Interviewer: The starting design is a nanobody with this sequence: DVQLVESGGGLVQPGGSLRLSCAASGFTVSSYLMGWFRQAPGKEREFIGAISADSGRPYYAVSEKGRFTISRDNSKNTLYLQMNSLRPEDTAVYYCAANDFYYDSWYIDFFNYWGQGTLVTVSS

Its target is a glyoxalase-like domain-containing protein from Pseudomonadota: MEIDHIFICVNDDGRGADALKALGLVEGTPNVHPGQGTANRRFFFRNSFIELLHLTDESEAQSQLTAPTRLFDRLKCADGIAAPFGVCFRPSTVGEKPIFPVWEYRPVYLPTALKVEVGYAPISEPMWFFLSFAKRPDEAPIERAQPFEHSTGFREITSVRVTTPNSQAFSTPGNCANQLKGFEIVHGDEHLVVLEIDHGASGQTQDFRPGFPMVMNW

Predicted starting complex, target first:
Amino acid sequence: MEIDHIFICVNDDGRGADALKALGLVEGTPNVHPGQGTANRRFFFRNSFIELLHLTDESEAQSQLTAPTRLFDRLKCADGIAAPFGVCFRPSTVGEKPIFPVWEYRPVYLPTALKVEVGYAPISEPMWFFLSFAKRPDEAPIERAQPFEHSTGFREITSVRVTTPNSQAFSTPGNCANQLKGFEIVHGDEHLVVLEIDHGASGQTQDFRPGFPMVMNW
Amino acid sequence: DVQLVESGGGLVQPGGSLRLSCAASGFTVSSYLMGWFRQAPGKEREFIGAISADSGRPYYAVSEKGRFTISRDNSKNTLYLQMNSLRPEDTAVYYCAANDFYYDSWYIDFFNYWGQGTLVTVSS
């Protein structure tokens, strides 16, 4: 099981995505999620991508179908408790199953043969989920490939650290994720995602706060 | 081989109506999530709405609520966008899009097939 992508909930009128473009990242195509009330802006690497997720329809995000995901709470982030993140996993090998207990989320924008498998965790942890059909961006056919070549020379997200201000023991998905190479969730002072690009070989850093809760090291 | 061809664009006066068509080949329109997008000059591509494969239920961007209607005719393998009460700010190239959810394609783009677009100009 490996990281497919990270989403970060934003309500910033696109300023976070503009900051990533200003750093030198090429933006991929946005997705819309009919029935879920969300849309995104995406930035691809060879192995994974960054998703900046925003609210487009509060009624859809609070619908009976979508409400169990608690995406609305994360997107509002009104009390500072909800983690504004999701961590998506994919198979490392054909037919691999999630390594933690899941419930099935079947959004209307997916065909009935496909599903989102969601872990059980407190709202103070990321949304942990698994997409059995997801692949690396660099494995896509040329006619469907997203732009993962950047003027910065960035290639891969080599590690992800998530910080939560919650002092409680981590959930089963959180503990399972901590066993993966290149991922950790830790306690800290605030909700934060720290991405390492290309093993941090250049010794550079960009902190995107207070715009959105991400630090990128390369 | 999937193809989407939009038609029905043109010049229309403010307050007028226009119906766009998207003829599909290489797949059945009822089997895919399909949508309409537009791009005004110098702006990002904007979502208008989509129609679900399974239920055929339309979903609209909040900004387009009440003026636009998405429908499909399965016998003609065609998606439609009915646009009413048109305004100069609706001037754009309009695109039909579809999602190919073949599991063996192993990609995660929800709108990965696009037509070439049809120009709508709203002007007096």
């Amino acid at each position: 099981m490996e990281i497919d992508h990270i989403f970060i909930c934003v309500n910033d009128d696109g300023r976070g995505a503009d900051a990533l473009k200003a750093l030198g990242l090429v933006e991929g195509t946005p997705n819309v999620h009919p029935g879920q009330g969300t849309a995104n802006r995406r930035f691809f690497f060879r192995n994974s991508f960054i998703e900046l997720l925003h609210l487009t329809d509060e009624s859809e995000a609070q619908s009976q179908l979508t409400a169990p995901t608690r995406l609305f709470d994360r997107l509002k982030c009104a009390d500072g408790i909800a983690a504004p993140f999701g961590v998506c996993f994919r198979p490392s090998t054909v037919g691999e199953k999630p390594i933690f207990p899941v419930w099935e989320y079947r959004p209307v924008y997916l065909p009935t043969a496909l599903k989102v498998e969601v872990g059980y965790a407190p709202i103070s942890e990321p949304m942990w989920f698994f997409l059995s059909f997801a692949k690396r961006p660099d494995e896509a056919p040329i006619e469907r490939a997203q732009p993962f070549e950047h003027s910065t020379g960035f290639r891969e997200i080599t590690s992800v650290r998530v910080t939560t201000p919650n002092s409680q023991a981590f959930s089963t998905p959180g503990n399972c994720a901590n066993q993966l190479k290149g991922f950790e969730i830790v306690h800290g002072d605030e909700h934060l995602v720290v991405l390492e690009i290309d093993h941090g070989a250049s010794g550079q850093t960009q902190d995107f706060r207070p715009g959105f809760p991400m630090v990128m090291n390369w | 081989d999937v193809q989407l061809v939009e038609s029905g664009g043109g010049l229309v006066q403010p307050g007028g109506s226009l119906r766009l068509s998207c003829a599909a080949s290489g797949f059945t329109v009822s089997s895919y999530l399909m949508g309409w997008f537009r791009q005004a000059p110098g702006k990002e591509r904007e979502f208008i709405g989509a129609i679900s494969a399974d239920s055929g239920r339309p979903y609209y961007a909040v900004s387009e609520k009440g003026r636009f209607t998405i429908s499909r005719d399965n016998s003609k393998n065609t998606l439609y966008l009915q646009m009413n009460s048109l305004r100069p700010e609706d001037t754009a190239v309009y695109y039909c899009a579809a999602n190919d959810f073949y599991y063996d394609s192993w990609y995660i783009d929800f709108f990965n097939y696009w037509g070439q677009g049809t120009l709508v100009t709203v002007s007096s």

How does the nanobody sit on it?

Designer: Every structure and binding outcome here is a computed prediction, with nothing measured. Numbering runs sequentially along each chain, without an antibody scheme. In the binder's CDR3 loop, D100 and D109 form salt bridges with target R144 and R42, while F110 rests against target N31, H33, Y109 and L110. Binder F47, A50 and Y59 cover the area around target V32 and P34. Each mutant is built on, and compared with, the best design so far, which I call the template.

Interviewer: What does D100N do in the binder's CDR3?

Designer: D100 pairs with target R144, and the substitution is predicted to diminish binding. The mutant has no reliable pose. Asparagine is similar in size but neutral, so the lost charge pairing is the likely cause.

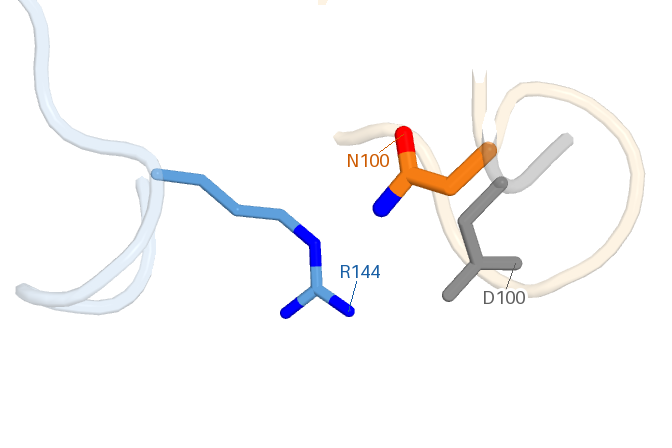
D100N beside target R144, with the old side chain gray, the new one orange and target residues blue. Here and below, any dashes link polar atoms that lie close in one sampled model; the discussion ignores those that don't recur across predictions.

Interviewer: And D54S, in CDR2?

Designer: D54 lies against target T112. Predicted binding diminishes with serine, and the binder's placement becomes uncertain. The shorter side chain may not preserve that contact.

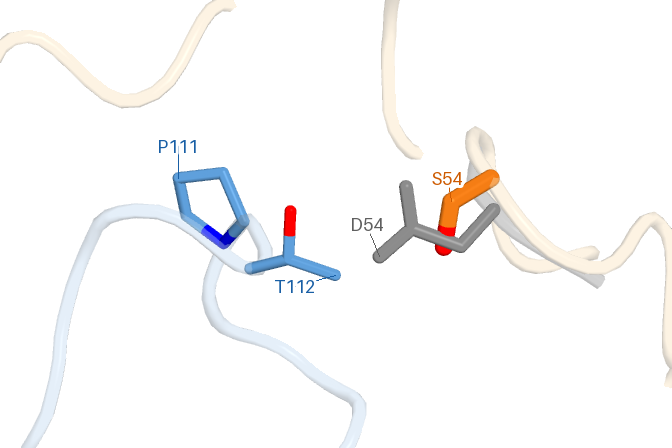
D54S with target P111 and T112.

Interviewer: What about S105L, in CDR3?

Designer: S105 has no consistent partner on the target. Leucine is predicted to diminish binding. No dependable pose emerges, and the contacts don't explain the loss.

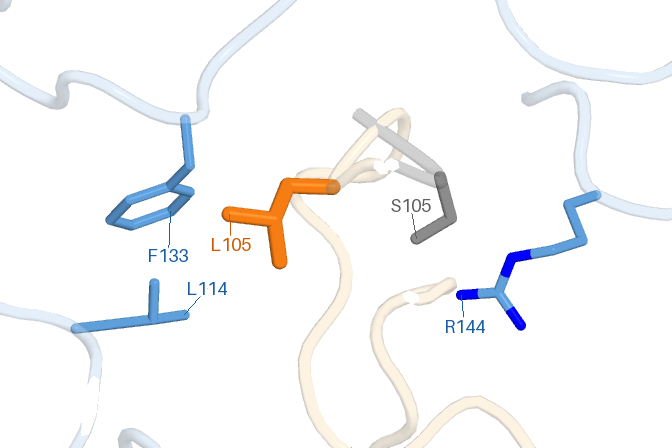
S105L with target L114, F133 and R144.

Interviewer: How does N99Q fare in the same loop?

Designer: N99 also lacks a lasting target contact. This substitution is predicted to boost binding greatly, and the mutant becomes the template. Q99 hydrogen-bonds to the backbone of target Y109 and rests against P111, although binder F101 loses contact with target L110 and P111. Glutamine's extra methylene probably lets the amide reach that backbone.

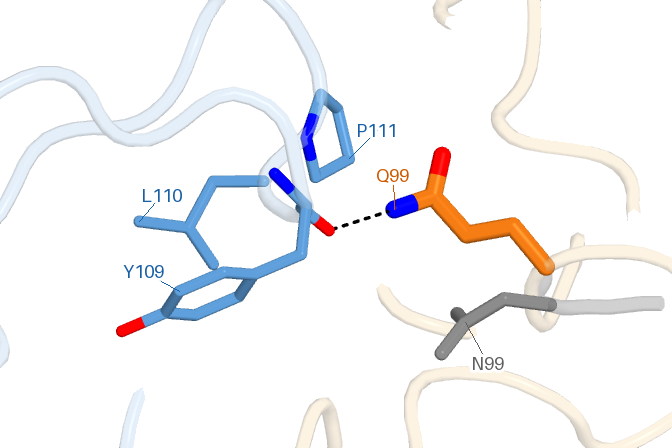
N99Q with target Y109, L110 and P111.

Interviewer: Suppose Q99I, W106R and Y107L come together in CDR3.

Designer: Q99 makes that hydrogen bond, W106 covers target K135, E139, A140, P141 and R144, and Y107 grazes target F133 and R144. The combination is predicted to diminish binding sharply, leaving no trustworthy pose. Isoleucine's side chain cannot hydrogen-bond, and arginine may be repelled by target K135 and R144, but the individual effects can't be separated.

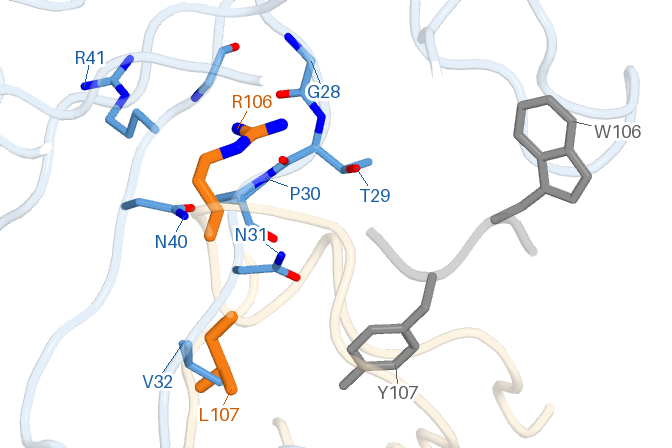
W106R and Y107L, overlaid on the template's pose, with target residues including T29, N31, V32 and R42.

Interviewer: What happens with L33Y, in CDR1?

Designer: L33 sits against target Y109. Tyrosine greatly diminishes predicted binding, and the binder can't be placed with confidence. The larger ring may crowd a space that fits leucine.

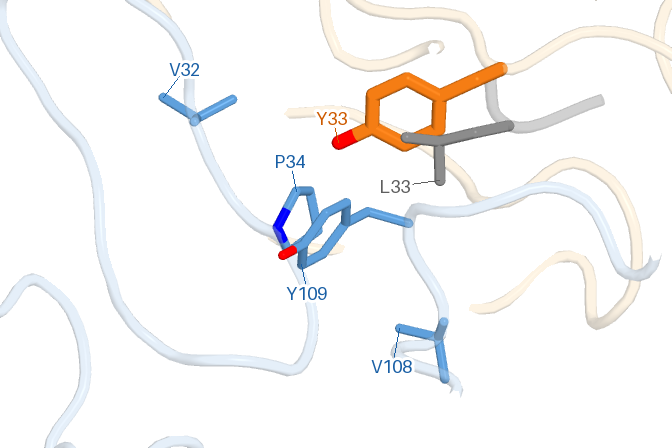
L33Y with target V32, P34, V108 and Y109.

Interviewer: And F111Y, in CDR3?

Designer: F111 contacts target V32 and P34. Binding is predicted to diminish steeply, with no settled pose. Tyrosine adds only a hydroxyl, which may be costly to bury against these nonpolar residues without a hydrogen-bond partner.

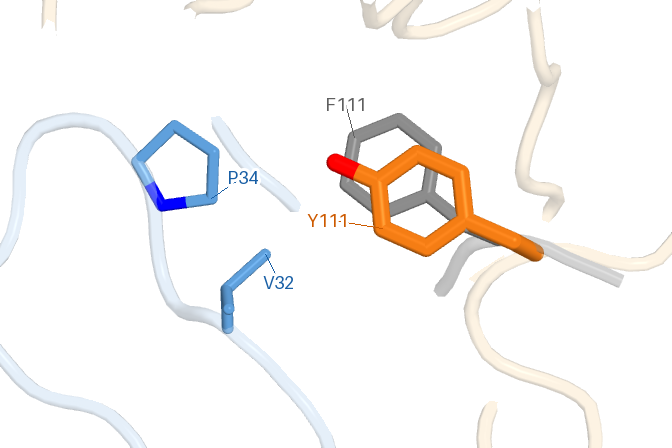
F111Y, overlaid on the template's pose, with target V32 and P34.

Interviewer: What does W106G do?

Designer: W106 lies across the target loop carrying K135, P141 and R144. Glycine is predicted to boost binding, so it joins Q99 in the template. G106 only brushes target F133, A134 and K135, so its own contacts don't explain the gain. Removing the bulky ring, or freeing the backbone, may let CDR3 settle better.

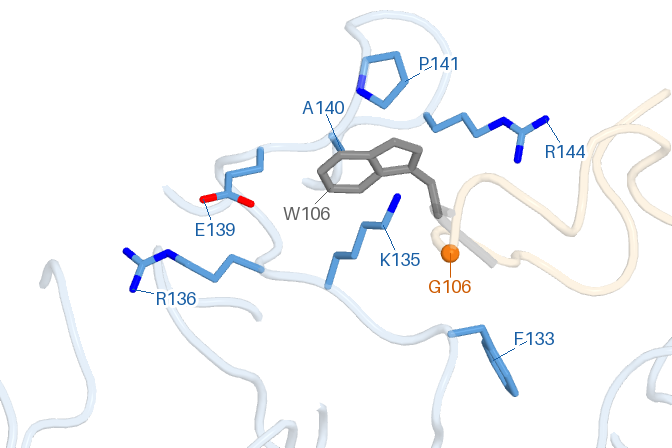
W106G with target residues including F133, K135, P141 and R144.

Interviewer: How about Y59V, in CDR2?

Designer: Y59 spans target P34, G35 and V108. Valine is predicted to diminish binding severely. Its contacts are uncertain, but a short, branched side chain probably can't bridge those two target loops as the ring does.

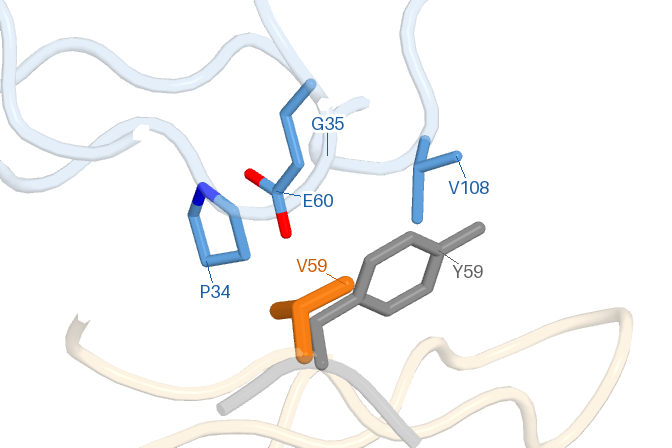
Y59V with target P34, G35, E60 and V108.

Interviewer: What if L33V is combined with S105N and I108V?

Designer: In this template, L33 touches target Y109, while in CDR3, S105 now hydrogen-bonds to target R144 and I108 leans on target F133. Together the substitutions greatly diminish predicted binding, and no clear pose remains. Both valines shorten hydrophobic side chains, and asparagine may disturb the hydrogen bond. Any of these could contribute.

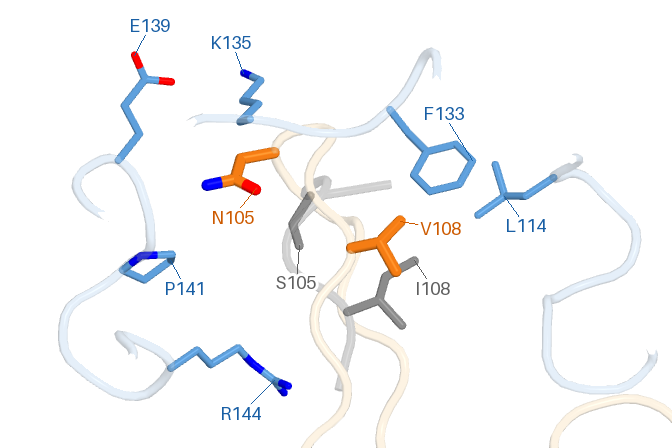
I108V and S105N with target residues including L114, F133 and R144.

Interviewer: And S31D with I108F and F110I?

Designer: Binder S31, in CDR1, has no regular target contact. I108 meets target F133, while F110 touches target N31, H33, Y109 and L110 and makes a backbone hydrogen bond to N31. This mutant is predicted to boost binding greatly, and all three substitutions enter the template.

D31 still has no steady partner. F108 keeps the F133 contact and adds backbone hydrogen bonds to target N31 and R42. I110 retains the old contacts except L110. The reshaped side chains may seat the loop's backbone better against the target's strands, though no single substitution can be credited.

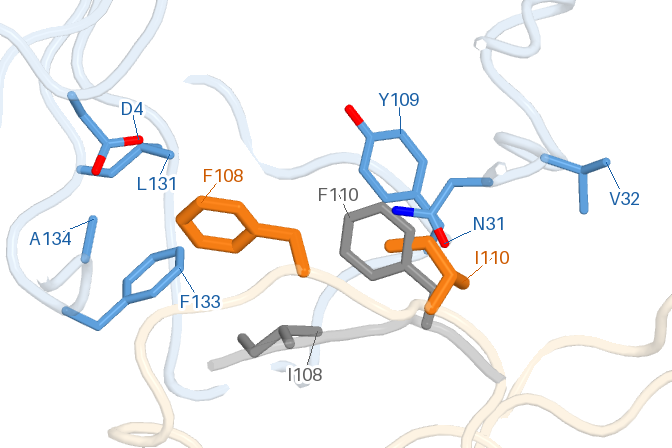
I108F and F110I with target residues including N31, V32, Y109 and F133.

Interviewer: What comes of Q99R?

Designer: Q99 still bonds to the backbone of target Y109 and touches P111. Arginine is predicted to diminish binding strongly. R99 merely skims P111, and the hydrogen bond is gone. Arginine is probably too long for that geometry, and its charge may be unwelcome near target R144.

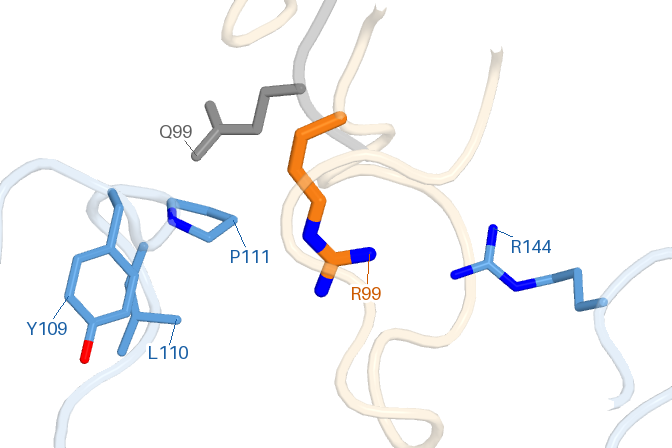
Q99R with target Y109, L110, P111 and R144.

Interviewer: How does A50F fare in CDR2?

Designer: A50 sits against target P34. Predicted binding diminishes greatly, and the pose is unresolved. Where a methyl group already reaches the target, a phenyl ring probably has no room.

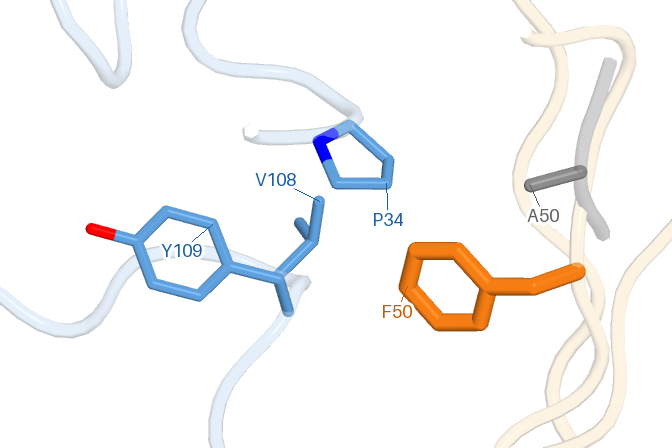
A50F with target P34, V108 and Y109.

Interviewer: What about L33A, Y102K and I110F together?

Designer: L33 touches target Y109, Y102 in CDR3 lies against target R144, and I110 meets target N31, H33 and Y109. The set is predicted to diminish binding heavily, with no reliable placement. Alanine may leave a gap, and lysine may repel R144. Because phenylalanine returns to position 110 alongside those changes, its own effect remains unknown.

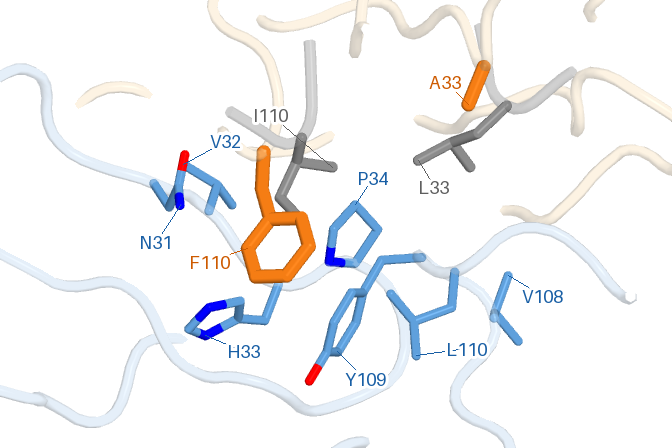
I110F and L33A with target residues including N31, H33, Y109 and L110.

Interviewer: Which design comes out best overall?

Designer: The one carrying S31D, N99Q, W106G, I108F and F110I, which has a confidently modelled interface and is predicted to bind far better than the start: DVQLVESGGGLVQPGGSLRLSCAASGFTVSDYLMGWFRQAPGKEREFIGAISADSGRPYYAVSEKGRFTISRDNSKNTLYLQMNSLRPEDTAVYYCAAQDFYYDSGYFDIFNYWGQGTLVTVSS

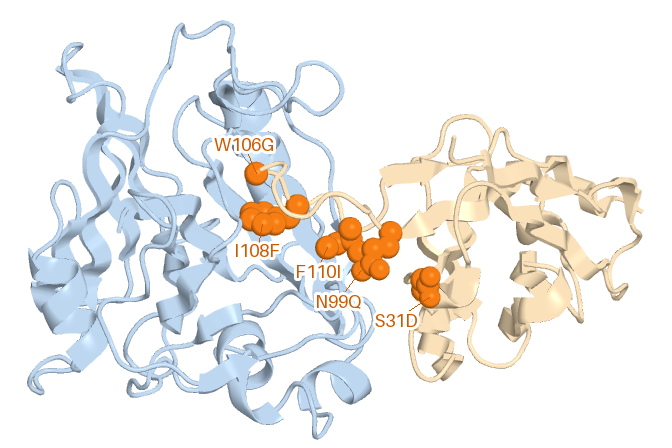
The whole final complex, with the target pale blue, the binder pale orange and side chains that differ from the start as orange spheres.

Interviewer: So what does this target want from a binder?

Designer: The predictions favor a close, largely nonpolar fit around target V32, P34, V108 and Y109. On the binder, that means leucine at 33, a small alanine at 50, tyrosine at 59 and phenylalanine at 111. They also favor glutamine at 99 to reach the backbone of target Y109, and glycine over tryptophan at 106. Binder F108 and I110 hold CDR3 against the target's strands, though they are supported only as a set with D31.

The target's arginines take acidic partners in the models. Binder D109 pairs with R42, and binder D100 with R144, which the binder's Y102, Y107 and Y113 also contact. The predictions argue against neutralizing binder D100, putting rings at 33 or 50, shortening 54 or 59, adding a hydroxyl at 111, or placing leucine at 105 or arginine at 99.